The starting design is an 89-residue helical minibinder that lays its second and third helices against a largely helical surface of its target, a putative nucleic acid-binding PIN-domain protein from Nitrosomonadales. All structures and binding effects here are computed estimates, untested by experiment.

Target: MPAKAFIDTNIVIYSLGPNSAKATLAAPLFADHPTISTQVLSETANVARKKLAMPLSEIGKLLAMLEATCRVEIVTPATMHRALDISGRHGFSWFDSLIVASALEAGCDALYTEDLQHGQVLEGKLTVTNPFSV

Starting design: MKRKLKKIEKLVSFLLKEVKPYVKENPYFKEVYTILKNIKKAAKSGSIQVVVYAINALEIVVNTYFKDDKKIYKWLKKAVKKLKKILKQ

Structure prediction before any mutation:
């Protein structure tokens, strides 16, 4: 049974191919309508512009591609209050706490990211998975 | 859809051979090569959504990094167009 998965920004960036090993591991995660958030869209656009030198027209296509492929959760004031609770309990950065809050709100049982501790189970529900961890 | 994925796999196999000599010289060709490998793998496994995603990623990469090389850009744009045409049939 496939887990309901949330995809963090760094996974999206690797799926575009800048690191061949990581791209190979990231690309299959998009097979089953994974979940992202409006935060992931925003961060992806910023990285694409600043680090990938992507022109605005191509960033627009990238965002449209993500919207067509993924379920997009909207970051709301309720998400932000949940992120405050997450930050207080776990000591995560604000932006990581928002990602975790979004994944929990979406009912995900997996969070794919390079950044948090691989294998950590948050709130008894959400397993952090680093797809690059052998 | 199965026949379309086999056509994609065959075209991508050809494109991989054409791109491979340039991978060491140009990091953007390395990125193109990686995406083509992902398209081939997804086509072989029947993962149509990953195929569509990766073809769109290829187009974005080609348009982002190859526009200033008129000859190569024309060739890569043609390759992307052929891949998309197979999906539309």

The binder's second helix runs along the target from Leu16 to Ala27. On its third helix, Tyr53 and Ile60 cover a mostly nonpolar patch around target Met65, flanked by hydrogen bonds from binder Gln49, Asn63 and Tyr65. Each round makes replacements in the best binder so far, the working design, and they carry forward only if predicted binding improves.

Problem 1. Take methionine in place of Glu31, leucine in place of Ala54 and serine in place of Thr64. Glu31 rests on target Gly17, Thr64 meets target Met54 and Pro55, and Ala54 has no steady contact. Should we expect a boost in binding?

Solution. No, expect a steep decline, with no reliable binding arrangement. Leucine may crowd a position that suits a small residue, but this round cannot separate the three replacements.

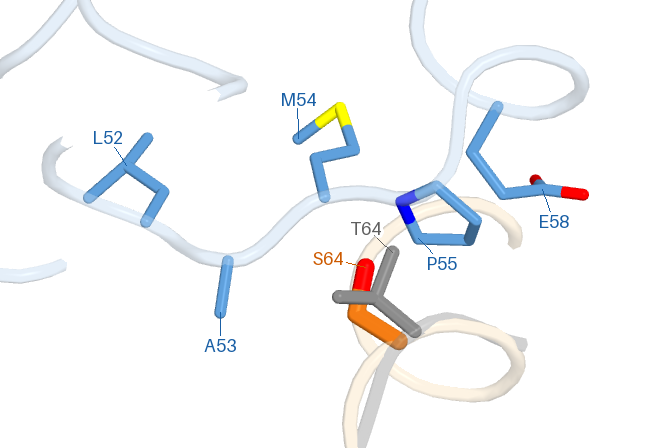
Serine in place of Thr64, overlaid on the earlier pose near target Met54 and Pro55, with the old side chain gray, the new orange and target residues blue. Here and below, any dashes link polar atoms that lie close in one sampled model; the text goes by what most predictions agree on, which may be fewer bonds.

Problem 2. Try phenylalanine in place of Tyr53, aspartate in place of Asn56 and tryptophan in place of Tyr65. Tyr53 hydrogen-bonds to target Ser15 amid Phe30, Met65, Leu66 and Thr69. Asn56 touches target Met65, and Tyr65 bonds to the backbone of target Leu52. Is binding preserved?

Solution. No, predicted binding is greatly reduced. Both hydrogen bonds vanish, Phe53 loses target Leu66, Trp65 only grazes target Leu52, and binder Ile35 leaves target Leu16. The missing hydroxyls probably matter, as may Asp56's charge against target Met65.

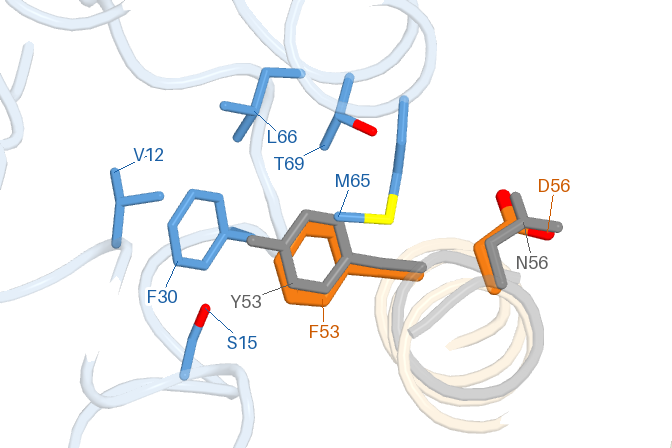
Phenylalanine in place of Tyr53 and aspartate in place of Asn56, with target Ser15, Phe30 and Met65.

Problem 3. Consider lysine in place of Phe14, leucine in place of Ile35 and glycine in place of Asn56. Phe14 has no steady contact, Ile35 leans on target Leu16, and Asn56 on target Met65. How does binding shift, if at all?

Solution. It shifts upward in the prediction, and this becomes the working design. Leu35 reaches target Gly17 as well as Leu16, Gly56 hardly meets target Met65, and Lys14 stays clear. Leucine's shape may fit better, or removing a polar group beside methionine may help.

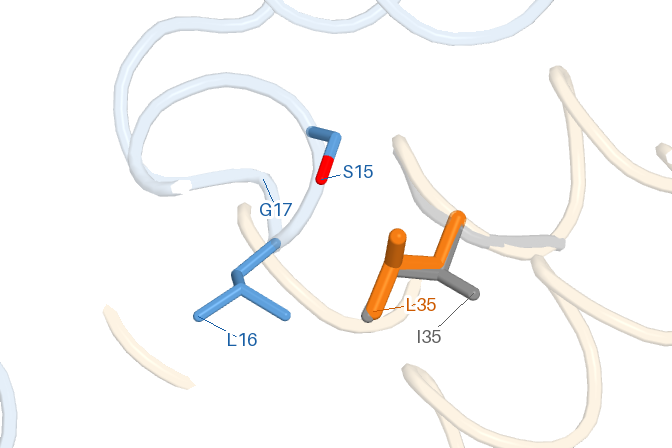
Leucine in place of Ile35, beside target Ser15, Leu16 and Gly17.

Problem 4. Take serine in place of Thr34, leucine in place of Gln49 and leucine in place of Val61. Thr34 touches target Ser20, Gln49 now lies against target Ala31 and His33, and Val61 brushes target Leu16. Is this a stronger or a weaker candidate?

Solution. Much weaker, it seems: the model finds no dependable placement. Even these modest changes of shape may upset a close fit.

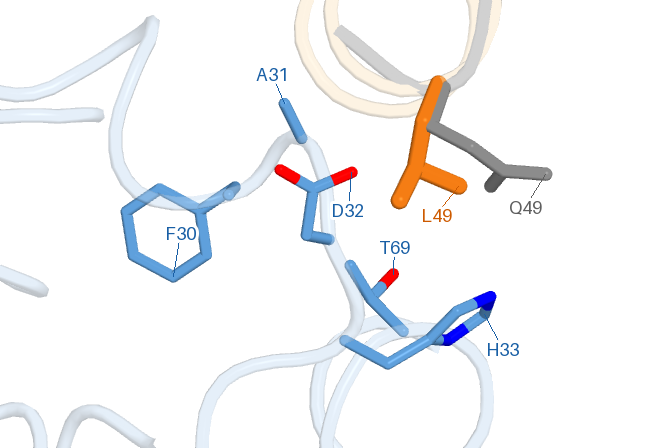
Leucine in place of Gln49, overlaid on the earlier pose near target Ala31 and His33.

Problem 5. Try histidine in place of Lys41, tyrosine in place of Ile60 and tryptophan in place of Thr64. Lys41 grazes target Thr24, Ile60 nestles among target Met54, Lys61 and Leu62, and Thr64 meets target Met54 and Pro55. Could this strengthen binding?

Solution. No, predicted binding falls sharply, and the pose is uncertain. Two large rings a helical turn apart probably overfill the space around target Met54.

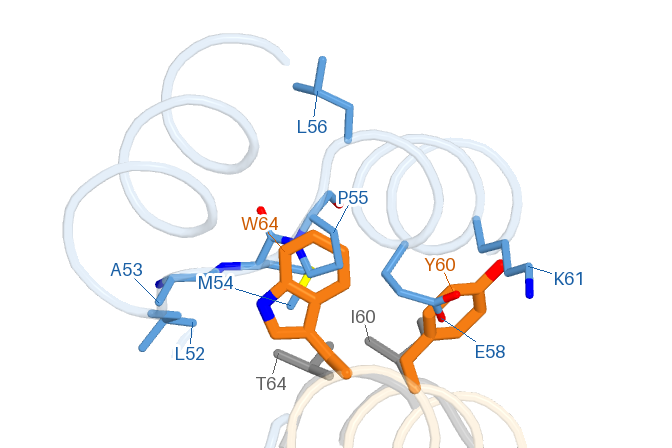
Tyrosine in place of Ile60 and tryptophan in place of Thr64, overlaid on the earlier pose around target Met54, Pro55 and Lys61.

Problem 6. Consider arginine in place of Lys41, isoleucine in place of Val50 and lysine in place of Glu59. Val50 sits against target Ala27, Pro28 and Ala31, while Lys41 and Glu59 skim target Thr24 and Glu58, respectively. Weaker or stronger?

Solution. Far weaker by prediction, with no settled pose. Lysine near target Glu58 might look attractive, but isoleucine's extra carbon may not fit the shallow surface at target Ala27.

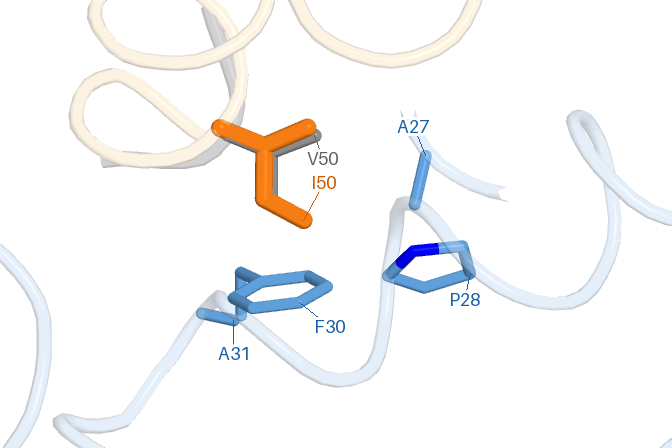
Isoleucine in place of Val50, overlaid on the earlier pose by target Ala27, Pro28 and Ala31.

Problem 7. Take arginine in place of both Lys30 and Glu31, and methionine in place of Asn38. Lys30 brushes target Ser20, and Glu31 covers target Gly17 and Pro18. Asn38 touches target Ala27 and hydrogen-bonds to Thr24 and the Ala23 backbone. Should we expect tighter binding?

Solution. No, expect a large drop. The arginines keep the old contacts, but Met38 touches its neighbors without bonding to them. Binder Leu35 loses target Leu16 and Gly17, and binder Val50 loses target Ala27, suggesting that asparagine helps seat the helix.

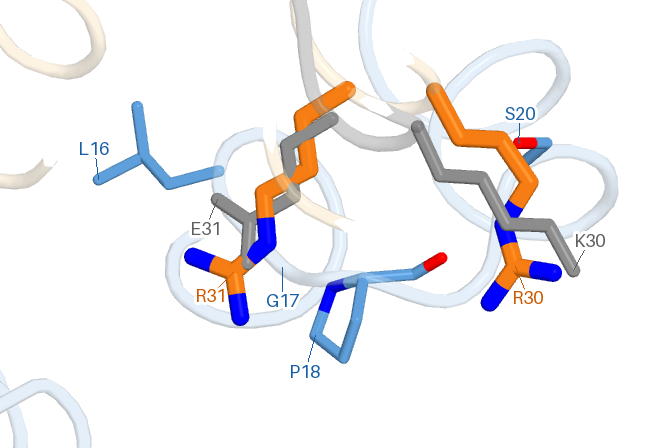
Arginine in place of Glu31 and Lys30, near target Gly17, Pro18 and Ser20.

Problem 8. Try tryptophan in place of Val50, isoleucine in place of Gly56 and tyrosine in place of Asn63. Val50 meets target Ala27, Pro28 and Ala31, Gly56 skims target Met65, and Asn63 hydrogen-bonds to target Glu58. Does binding hold up?

Solution. No, modeled binding is severely reduced, and no trustworthy pose emerges. All three add bulk to the third helix, which may hold it off the target.

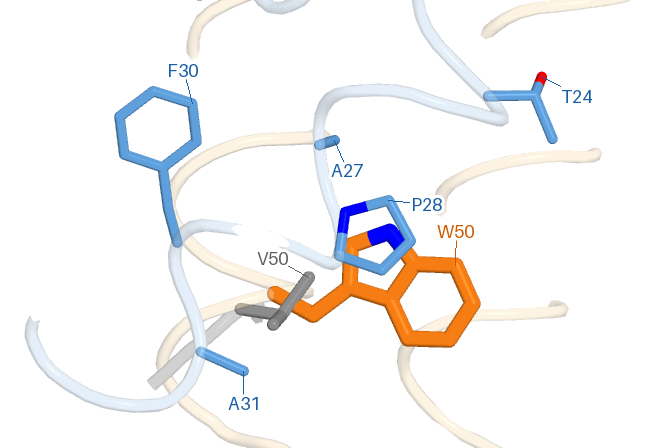
Tryptophan in place of Val50, with target Ala27, Pro28 and Ala31.

Problem 9. Consider leucine in place of Glu31, asparagine in place of Leu35 and glycine in place of Asn38. Glu31 covers target Gly17 and Pro18, Leu35 meets target Leu16 and Gly17, and Asn38 bonds to target Ala23 and Thr24. Which way does binding move?

Solution. Far downward, the model predicts. Leu31 keeps its neighbors, but Asn35 scarcely reaches target Leu16 and Gly38 has no steady contact. Binder Lys41 settles on target Thr24 while binder Tyr65 loses its packing on target Leu52. The second helix has probably lost both nonpolar and polar anchors.

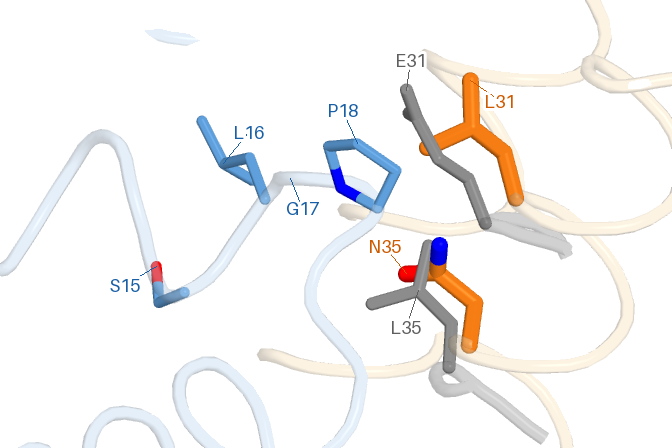
Leucine in place of Glu31 and asparagine in place of Leu35, by target Leu16, Gly17 and Pro18.

Problem 10. Take tryptophan in place of Tyr53, glutamate in place of Ile60 and phenylalanine in place of Thr64. Tyr53 bonds to target Ser15 beside Phe30 and Met65, while Ile60 and Thr64 share target Met54. Would this be a stronger or a weaker binder?

Solution. Much weaker, it appears, with no convincing modeled pose. The larger rings may crowd their sites, and glutamate brings charge to a largely oily patch.

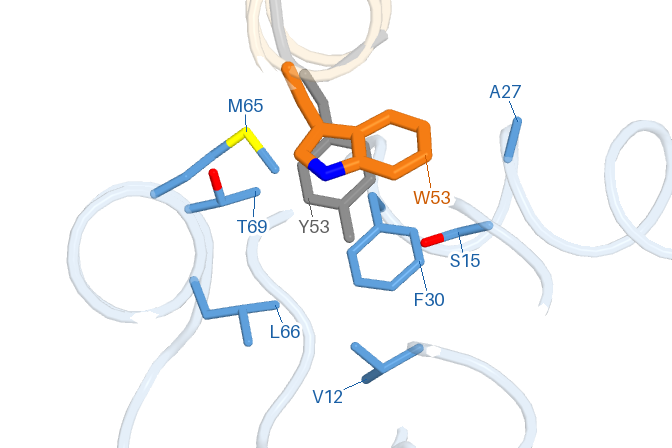
Tryptophan in place of Tyr53, overlaid on the earlier pose among target Ser15, Phe30 and Met65.

Problem 11. Try methionine in place of Glu31, phenylalanine in place of Val61 and methionine in place of Tyr65. Glu31 lies on target Gly17 and Pro18, Val61 grazes target Leu16, and Tyr65 bonds to target Leu52. Could this enhance binding?

Solution. No, binding is predicted to fall heavily, leaving the placement unresolved. Methionine cannot reproduce tyrosine's bond to the target backbone, and phenylalanine may be too large for position 61.

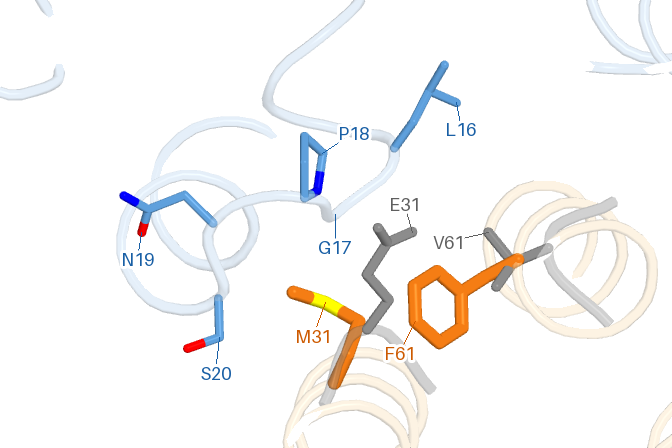
Methionine in place of Glu31 and phenylalanine in place of Val61, with target Leu16, Gly17 and Pro18.

Problem 12. Consider valine in place of Leu35, arginine in place of Tyr53 and aspartate in place of Glu59. Leu35 meets target Leu16 and Gly17, Tyr53 fills the site between target Ser15, Phe30 and Met65, and Glu59 brushes target Glu58. Weaker or stronger?

Solution. Far weaker in the model, which cannot place it reliably. Arginine probably suits the nonpolar site poorly, and valine may fall short of target Leu16.

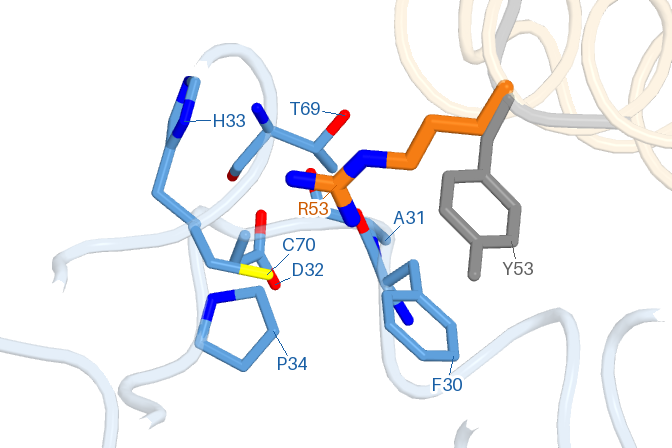
Arginine in place of Tyr53, overlaid on the earlier pose near target Phe30, His33 and Thr69.

Problem 13. Take phenylalanine in place of Leu35, serine in place of Ala57 and alanine in place of Glu59. Leu35 rests on target Leu16 and Gly17, Ala57 lightly touches target Ser15, Leu16 and Met65, and Glu59 skims target Glu58. Should we expect a gain?

Solution. No, expect a major loss, with no clear pose. The space around target Leu16 may accept neither a rigid ring nor a buried hydroxyl.

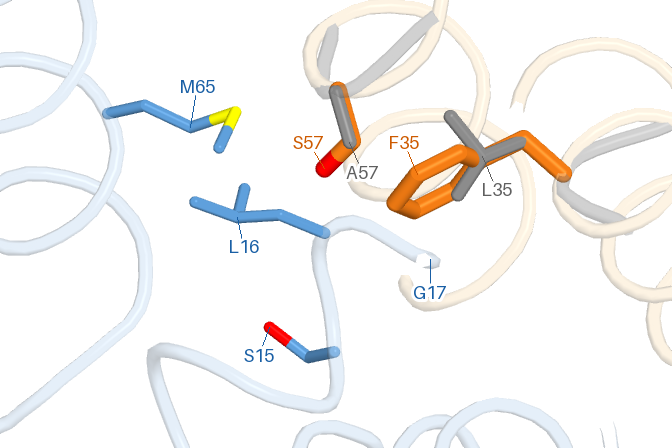
Phenylalanine in place of Leu35 and serine in place of Ala57, overlaid on the earlier pose around target Leu16 and Met65.

Problem 14. Try leucine in place of Lys30, aspartate in place of Ile60 and lysine in place of Thr64. Lys30 grazes target Ser20, Ile60 meets target Met54, Lys61 and Leu62, and Thr64 touches target Met54 and Pro55. Is binding maintained?

Solution. No, predicted binding is drastically reduced and the pose is in doubt. Although target Lys61 and Glu58 offer opposite charges nearby, burying charged groups beside target Met54 probably costs more than pairing could repay.

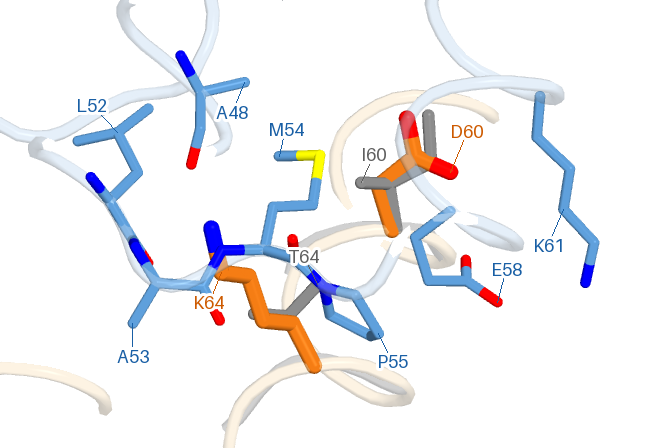
Aspartate in place of Ile60 and lysine in place of Thr64, overlaid on the earlier pose near target Met54, Glu58 and Lys61.

Problem 15. Consider aspartate in place of Thr34, phenylalanine in place of Asn38 and arginine in place of Val61. Thr34 touches target Ser20, Asn38 bonds to target Ala23 and Thr24, and Val61 brushes target Leu16. How does binding respond?

Solution. It shifts far downward in the prediction, without a credible pose. Phenylalanine cannot make asparagine's bonds, and arginine is probably too long and polar beside target Leu16.

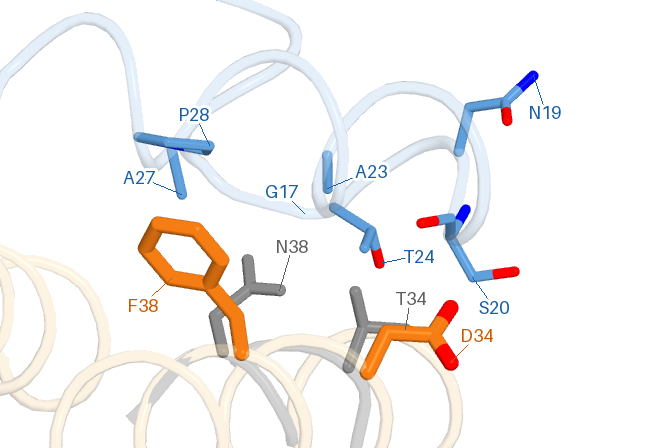
Phenylalanine in place of Asn38 and aspartate in place of Thr34, overlaid on the earlier pose along target Ser20, Ala23 and Thr24.

Problem 16. Take methionine in place of Glu31, alanine in place of Gln49 and serine in place of Thr64. Glu31 covers target Gly17 and Pro18, Gln49 meets target Ala31 and His33, and Thr64 meets target Met54 and Pro55. Is this candidate stronger or weaker?

Solution. Stronger, the model suggests, and it becomes the working design. Met31 adds target Leu16, Ala49 keeps only target Ala31, and Ser64 only target Pro55. Contact with target Gly17 passes from binder Leu35 to Thr34, and binder Asn63 loses its hydrogen bond. Methionine's nonpolar reach may outweigh these losses. Met31 and Ser64 also appeared in round 1, which casts suspicion on Leu54 there, though the backgrounds differ.

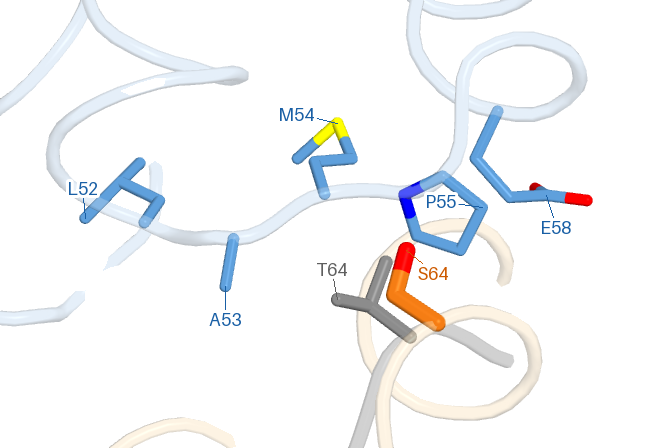
Serine in place of Thr64, beside target Met54 and Pro55.

Problem 17. Try tryptophan in place of Thr34, aspartate in place of Ile60 and asparagine in place of Ser64. Thr34 lies on target Gly17 and Ser20, Ile60 on target Met54, Lys61, Leu62 and Met65, and Ser64 on target Pro55. Could this boost binding?

Solution. No, predicted binding drops steeply, with no firm placement. Aspartate again removes nonpolar packing, and tryptophan may be too bulky against the target's loop.

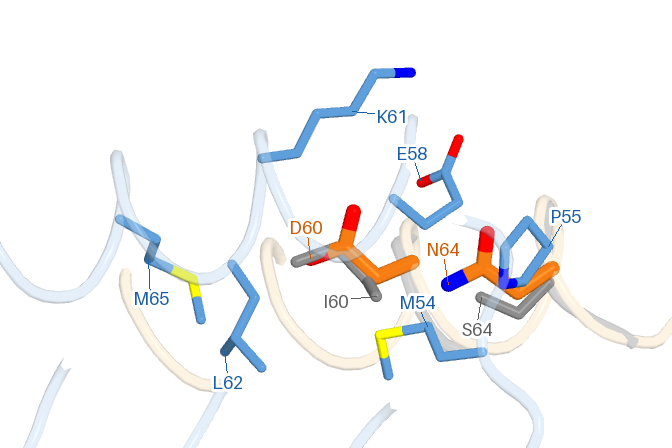
Aspartate in place of Ile60 and asparagine in place of Ser64, overlaid on the earlier pose by target Met54, Pro55 and Leu62.

Problem 18. Consider aspartate in place of Lys30, leucine in place of Asn38 and arginine in place of Ile60. Lys30 skims target Gly17 and Ser20, Asn38 bonds to the target Ala23 backbone, and Ile60 fills the patch by target Met54 and Leu62. Weaker or stronger?

Solution. Much weaker by prediction, with the pose undetermined. Positive charge seems no more welcome at position 60 than negative, and leucine's side chain cannot hydrogen-bond.

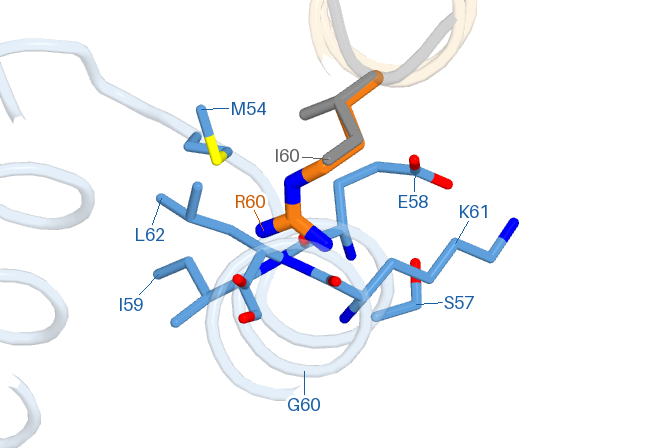
Arginine in place of Ile60, overlaid on the earlier pose near target Met54, Glu58 and Lys61.

Problem 19. Take asparagine in place of Lys37, valine in place of Asn38 and isoleucine in place of Ser64. Lys37 grazes target Ser20, Asn38 bonds to target Ala23 and touches Ala27, and Ser64 rests on target Pro55. Should we expect better binding?

Solution. No, expect a large decline. Asn37 has no steady contact, Val38 keeps only target Ala27, and Ile64 switches to target Met54. Binder Asn63 regains its bond to target Glu58, but binder Met31, Thr34 and Val50 lose target Leu16, Gly17 and Ala27, respectively. Losing the backbone bond may again unseat the second helix.

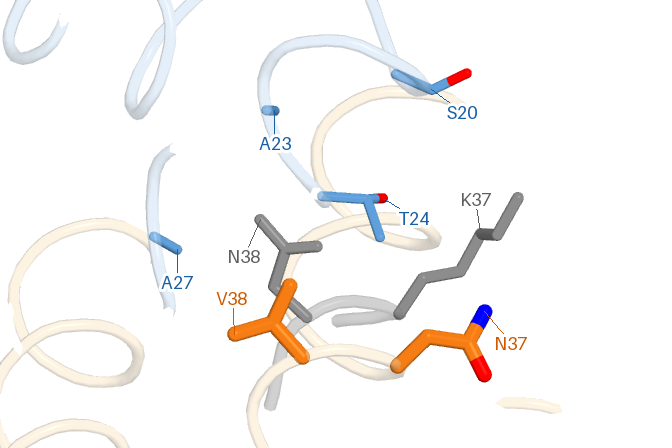
Valine in place of Asn38 and asparagine in place of Lys37, with target Ser20, Ala23 and Ala27.

The best design overall comes from round 16, carrying Lys14, Leu35 and Gly56 from round 3 along with Met31, Ala49 and Ser64. It is predicted to bind far better than the start, through a confidently modeled interface.

Final design: MKRKLKKIEKLVSKLLKEVKPYVKENPYFKMVYTLLKNIKKAAKSGSIAVVVYAIGALEIVVNSYFKDDKKIYKWLKKAVKKLKKILKQ

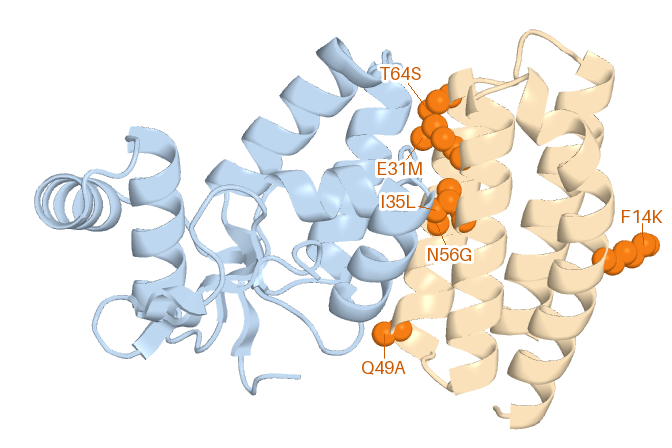
The final complex, with the target pale blue, the binder pale orange and side chains that differ from the start as orange spheres.

Since replacements always came in groups, each position's preference is an inference. On the third helix, the predictions favor tyrosine at 53, bonding to target Ser15 amid nonpolar neighbors, and isoleucine at 60, against target Met54, Leu62 and Met65. They also favor valine at 50 by target Pro28, tyrosine at 65 for the target Leu52 backbone, and small side chains at 49, 56 and 64. On the second helix, they favor methionine at 31 and leucine at 35 around target Leu16, threonine at 34, and asparagine at 38 for the target Ala23 backbone. They argue against charge at 53 or 60, added bulk at 50, 61 or 64, and giving up the hydrogen bonds at 38, 53 and 65.